Side-chain variants of a minibinder against a galectin

The binder, a 93-residue miniprotein, covered the last two β-strands of an amniote galectin and the short loop joining them.

Target sequence: MKTGDTLKVKGKISGDAEGFSINLGSSSSDLALHFNPRFTESVIVCNSKCCKAWQAEHRDHHFCFSRDSSVKLIIEFLEDKFKVKLPDDHHVEFPNRHGFDKLKYMSIKGGFRVTSFKLD

Starting binder sequence: SLEFDIEKLDEEAEESDEEEIEKYKDKLEELIEEAKEDEPGEEDILILWNVNESDEDYEYYLFVERDKNGNVKAYLITFKKGTGEAFVKLIKQ

Here is the predicted structure of the unmutated complex.
Amino acid sequence: MKTGDTLKVKGKISGDAEGFSINLGSSSSDLALHFNPRFTESVIVCNSKCCKAWQAEHRDHHFCFSRDSSVKLIIEFLEDKFKVKLPDDHHVEFPNRHGFDKLKYMSIKGGFRVTSFKLD
Amino acid sequence: SLEFDIEKLDEEAEESDEEEIEKYKDKLEELIEEAKEDEPGEEDILILWNVNESDEDYEYYLFVERDKNGNVKAYLITFKKGTGEAFVKLIKQ
């Protein structure tokens, strides 16, 4: 994934989900974006990870996700930031703290079953 | 553009050979171990790693998933630039 690319993810949130995450970076130890909706806190947490260490959290209290629902998420990778378009047309922005221009690693974890993805 | 329907991977997958497995062995072991170490009892974990950036005609990805029962499957996905064709091989364990 390179700057200017858009990642589209479709999946279903489980009925017992505590949360889920979409993780983009160079490895599991070095993440440019950790996008983590938490049902238990009704908050979207974004962070980055460097050398296995989490950095400063960004919290967005606009929480539009529901358990047992099918969702589409759109993530734009820009030179200076990420833009995540939520199902209800709100956007979450998170800075590209480390200046990554390529992302070789993606993982999707937690109570979210991925059905398809598209990288443009 | 690259597009995958996760539910159709098994229908499209061909078996890989030993040469392909050996080429990616170390990275594959790393990704499989990561999939097994994450939170048990969660839904599928999807891990995608781009393994070749120097080929002008193709992109190669290792794709690892774990189901609710802890079963891990790994695939080599070859994506032809320009056409959007994808070829999927199941990596034998």

All structures and binding outcomes described here were computed rather than measured. Each round was compared with the parent, the best design up to that point, and edits were carried forward only where stated.

1. Modeling L48Y suggested essentially unchanged binding. In the binder's second strand, leucine had lain against target M106 and F117 and paired with the M106 backbone, whereas tyrosine met target K104. The backbone hydrogen bond to target I108 passed from binder L46 to I45, suggesting that the strand could slide at little cost.

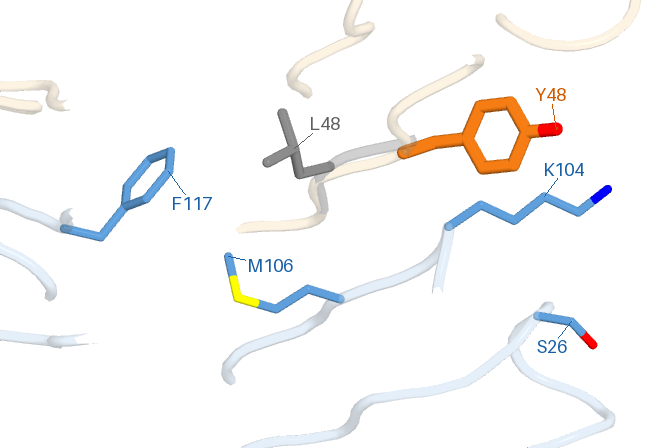
L48Y near target S26, K104, M106 and F117, with the old side chain gray, the new one orange and target residues blue. Dashes in these pictures mark polar contacts in a single prediction; only those that persist from model to model count as bonds in the text.

2. Variant I6V was predicted to match the parent in affinity. In the first helix, the shorter valine lost contact with target V114 but still touched T115 and F117 and kept the backbone hydrogen bond to T115, which apparently sufficed.

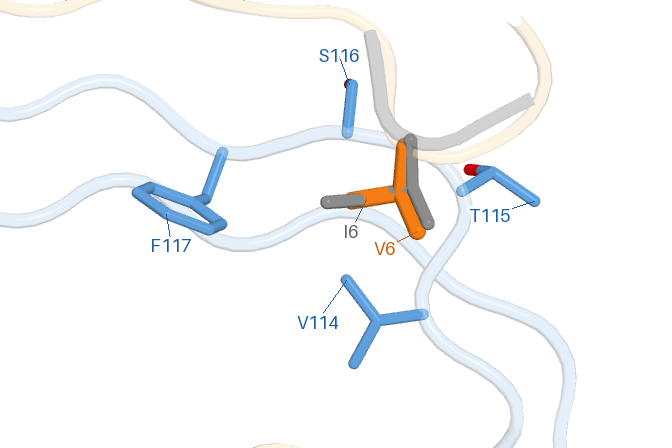
I6V with target V114, T115, S116 and F117.

3. In this binder, W49F boosted predicted binding and was carried forward. The smaller second-strand ring stayed against target K104 and Y105 while releasing S26 and S27. It may have fitted more easily, although the contacts alone did not explain the gain.

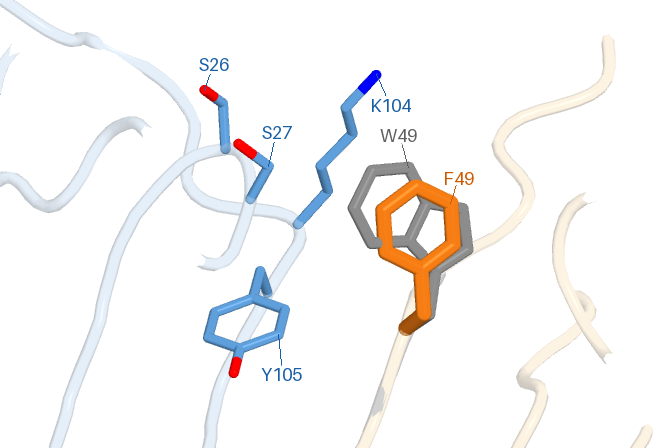
W49F with target S26, S27, K104 and Y105.

4. When D44S was modeled, the complex was stabilized, and the edit was kept. Aspartate in the second strand had only grazed the target, whereas serine rested on target K109. Binder E7 gained a salt bridge to target R113, and binder L46 lost its backbone bond to target I108, which now paired with binder I45. Removing aspartate, a poor strand former, may have let the strand settle into this shifted register.

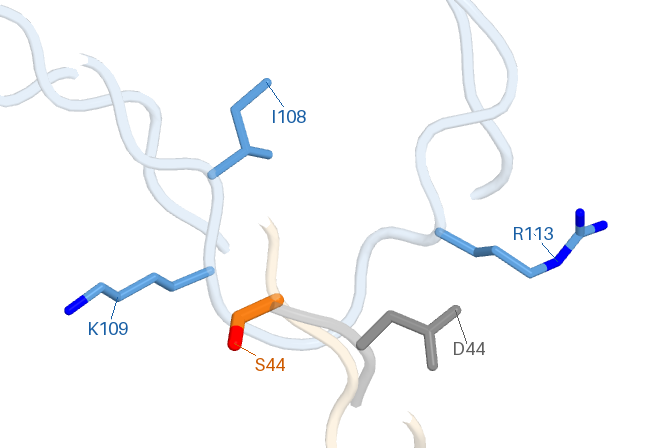
D44S with target I108, K109 and R113.

5. With F4V, predicted binding stayed put. This first-strand position kept both its backbone hydrogen bond and its packing with target F117, although binder I6 lost touch with that residue. The aromatic ring appeared dispensable.

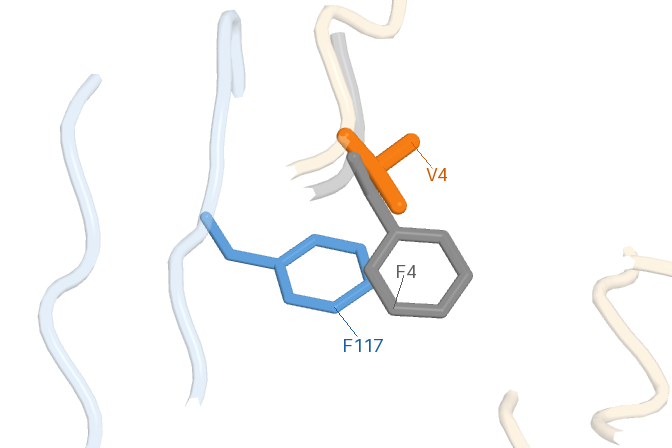
F4V beside target F117.

6. Modeling D5S+S44W+I45M suggested far poorer binding. Binder position 5 remained peripheral. Tryptophan left target K109 for F112, R113 and the G110 backbone, while methionine gave up isoleucine's hydrophobic contacts with target I108, V114 and F117. Backbone pairing with target I108 reverted to binder L46, and salt bridges from binder E7 and E34 broke. This rearrangement was probably costly, but no single edit could be blamed.

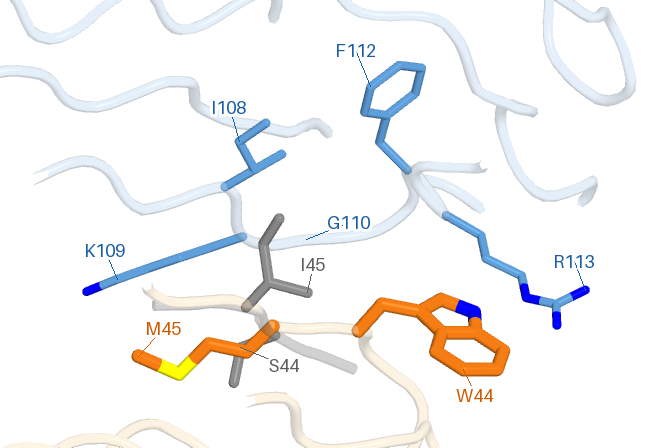
S44W+I45M with target I108, K109, G110, F112 and R113, the old binder overlaid on the new pose.

7. Variant L46A showed no clear change in predicted affinity. Both side chains only skimmed target Y105, M106 and S107, so this second-strand leucine probably had little interface contribution to lose.

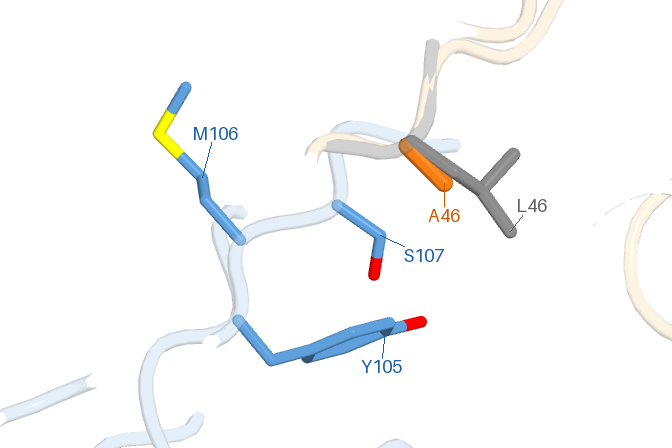
L46A with target Y105, M106 and S107.

8. In this binder, L48F reduced predicted binding. Leucine had leaned on target Y105, whereas phenylalanine reached M106 and F117 and paired with the M106 backbone. Binder L46 again bonded to target I108, while binder E42, E43 and S44 lost packing around the target loop. The ring may have drawn the strand into a less favorable register.

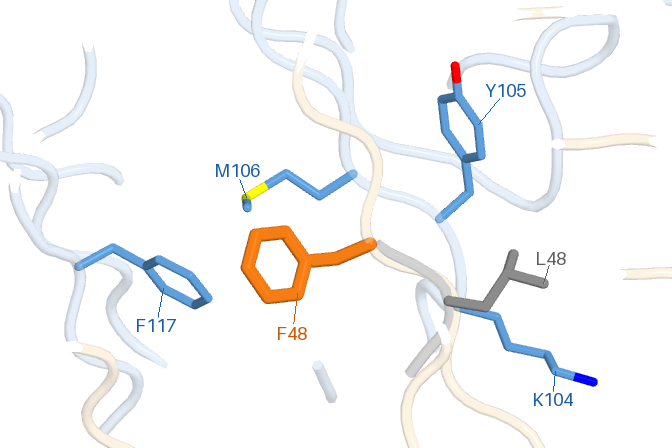
L48F with target K104, Y105, M106 and F117.

9. When S1K was modeled, the complex was destabilized. The binder's N-terminal residue still touched target D120, but now placed a positive charge beside target K118, making repulsion a likely cause.

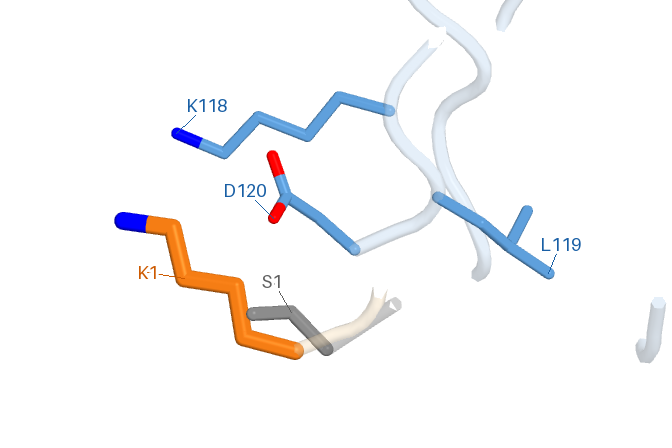
S1K with target K118, L119 and D120.

10. With S1W+E3I+S44F, predicted binding fell sharply. Tryptophan added contact with target K118, and isoleucine stayed against that lysine without glutamate's complementary charge. Phenylalanine moved from target K109 to G110, F112 and R113, and binder E43 came close to the like-charged target D16. The resemblance to round 6 suggested that aromatics suited position 44 poorly, though neither round isolated the effect.

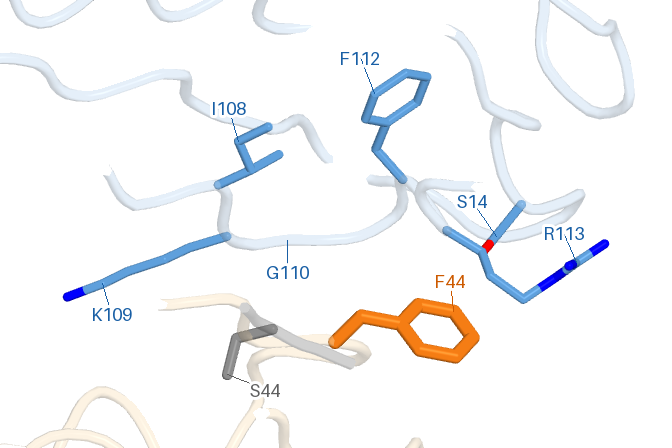
S44F with target S14, I108, K109, G110, F112 and R113.

11. Modeling D5T+F49W+F63K suggested much weaker binding. Binder position 5 again made little contact, and tryptophan retained target M1 and M106 but kept only the backbone bond to K104. In the third strand, lysine lost phenylalanine's packing against target F117. Replacing a hydrophobic contact with a charge was a plausible cause, but was not tested alone.

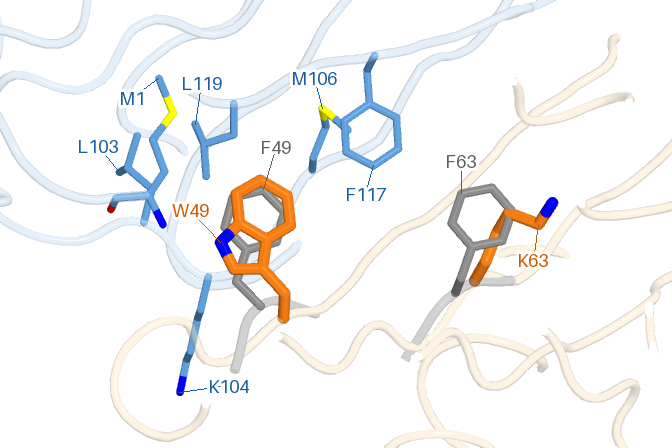
F49W+F63K with target M1, L103, K104, M106, F117 and L119.

12. Variant L2I was on a par with the parent in predicted affinity. This first-strand residue stopped packing against target L119 but preserved their backbone hydrogen bond, which was presumably the more important interaction.

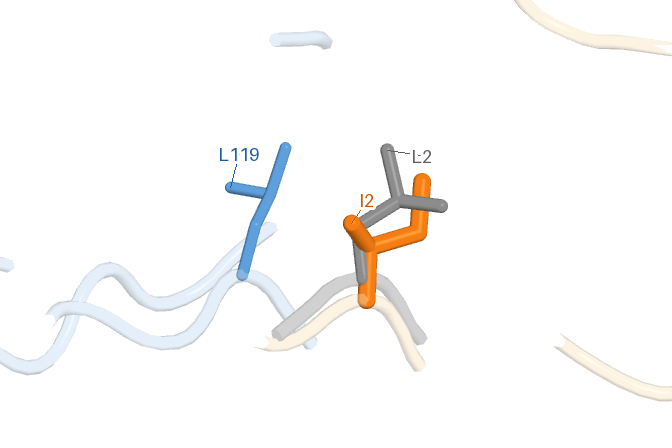
L2I beside target L119.

13. In this binder, D38W weakened predicted binding. The loop aspartate had formed a salt bridge with target K109, whereas tryptophan found no lasting partner. Binder S44 also left that lysine, and binder I45 lost its backbone bond to target I108. New contacts from binder E43 and S44 apparently did not compensate.

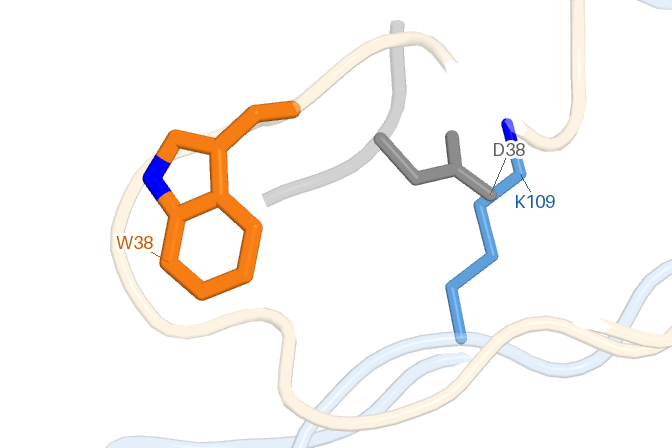
D38W with target K109.

14. When I6L was modeled, the complex was largely unaffected. Leucine reproduced the contacts with target V114, T115 and F117, backbone bond included, although binder F63 parted from target F117. Together with round 2, this suggested that several aliphatic shapes could serve here.

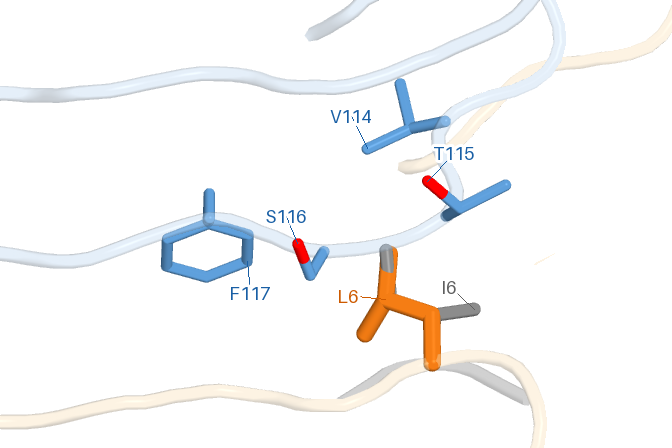
I6L with target V114, T115, S116 and F117.

15. With S44L, predicted binding held steady. Unlike the aromatics tried there, leucine remained on target K109. Binder E34 lost its salt bridge to that lysine, perhaps offset by a new hydrogen bond from binder E42 to the target G111 backbone.

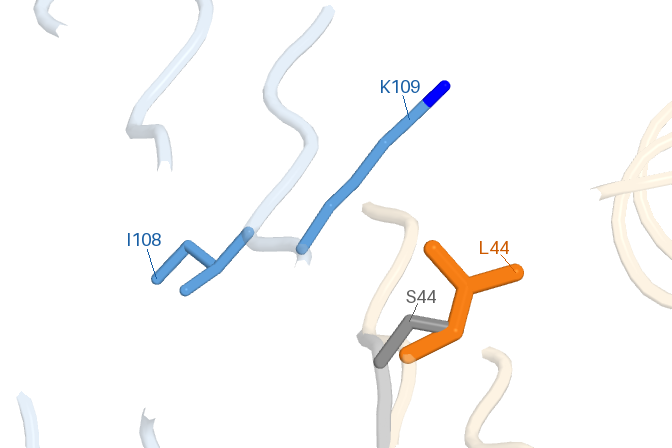
S44L with target I108 and K109.

16. Modeling E3H+I6V+E7D suggested better binding, and all three edits were carried forward. Histidine stayed against target K118, and valine preserved isoleucine's contacts. In the first helix, the shorter aspartate kept the salt bridge to target R113 and added a backbone hydrogen bond to T115. That bond may have helped, and I6V had been neutral in an earlier parent, but the gain could be assigned only to the combination.

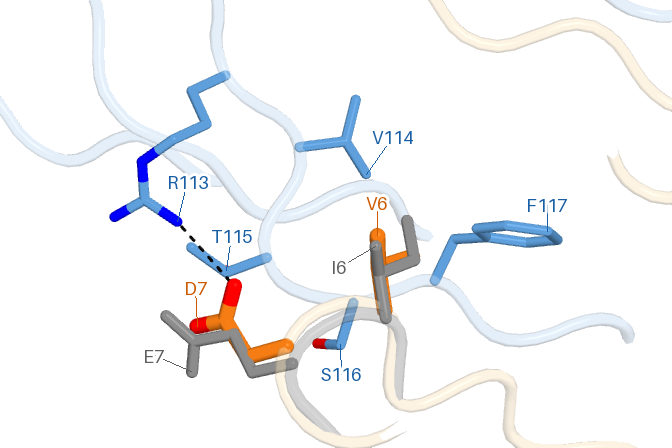
I6V+E7D with target R113, V114, T115, S116 and F117.

17. Variant S44A had about the parent's predicted affinity. Alanine merely brushed target I108 and K109. Since serine, leucine and alanine performed alike, the gain in round 4 probably owed more to removing aspartate than to adding a hydroxyl.

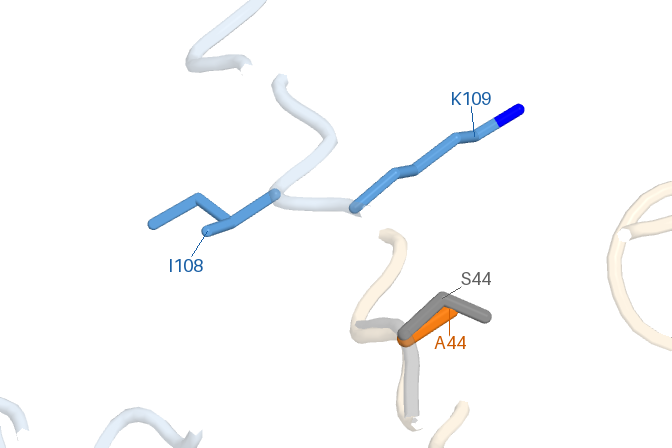
S44A with target I108 and K109.

18. In this binder, E34R lowered predicted binding. The second-helix glutamate had hydrogen-bonded to target Y105, lain against it and formed a salt bridge with K109. Arginine lost all of these and only grazed target S28, consistent with a positive charge being unwelcome near the lysine. Binder D7 also lost its backbone bond to target T115.

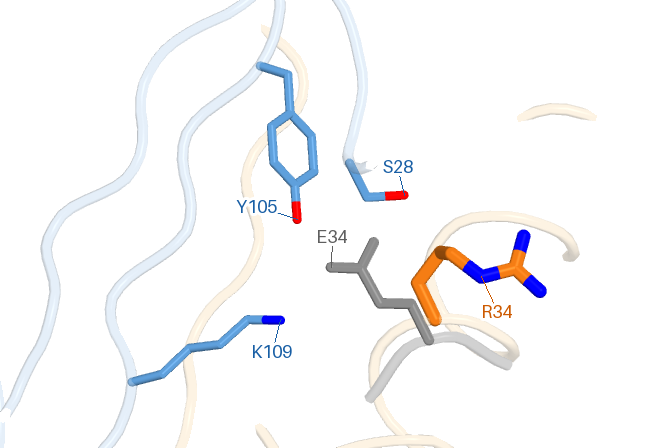
E34R with target S28, Y105 and K109.

The best design overall came from round 16 and carried E3H+I6V+E7D+D44S+W49F. It was predicted to bind far better than the starting binder, and its interface was modeled with confidence.

Final binder sequence: SLHFDVDKLDEEAEESDEEEIEKYKDKLEELIEEAKEDEPGEESILILFNVNESDEDYEYYLFVERDKNGNVKAYLITFKKGTGEAFVKLIKQ

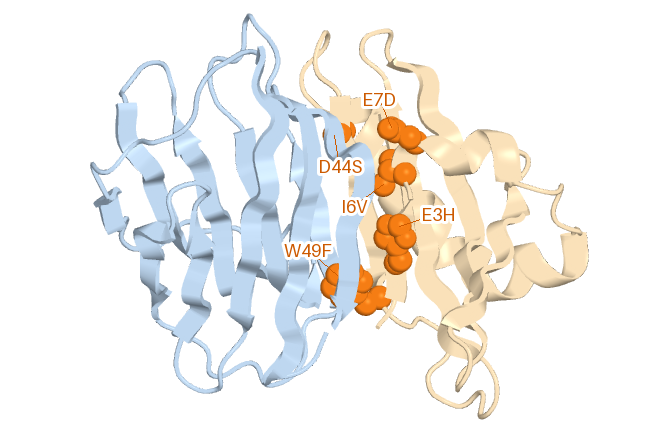
The final complex, with the target pale blue, the binder pale orange and side chains that differ from the start as orange spheres.

Against this target, the predictions favored backbone pairing along both strands: binder positions 2, 4, 6 and 7 with target L119, F117 and T115, and binder positions 45, 47 and 49 with target I108, M106 and K104. Hydrophobic side chains at binder positions 4, 6, 45, 47 and 63 covered target I108, V114 and F117, with latitude in shape at 4 and 6. Phenylalanine was preferred to tryptophan at 49, and leucine to phenylalanine at 48, although tyrosine was tolerated there in the starting binder.

Around this core, the predictions favored acidic residues at binder positions 34 and 38 facing target K109, with another at 7 facing target R113, and serine, alanine or leucine over aspartate at 44. They disfavored positive charge at binder positions 1 and 34 and tryptophan at 38. Aromatics at 44 and lysine at 63 also appeared worth avoiding, though that evidence came only from combined edits.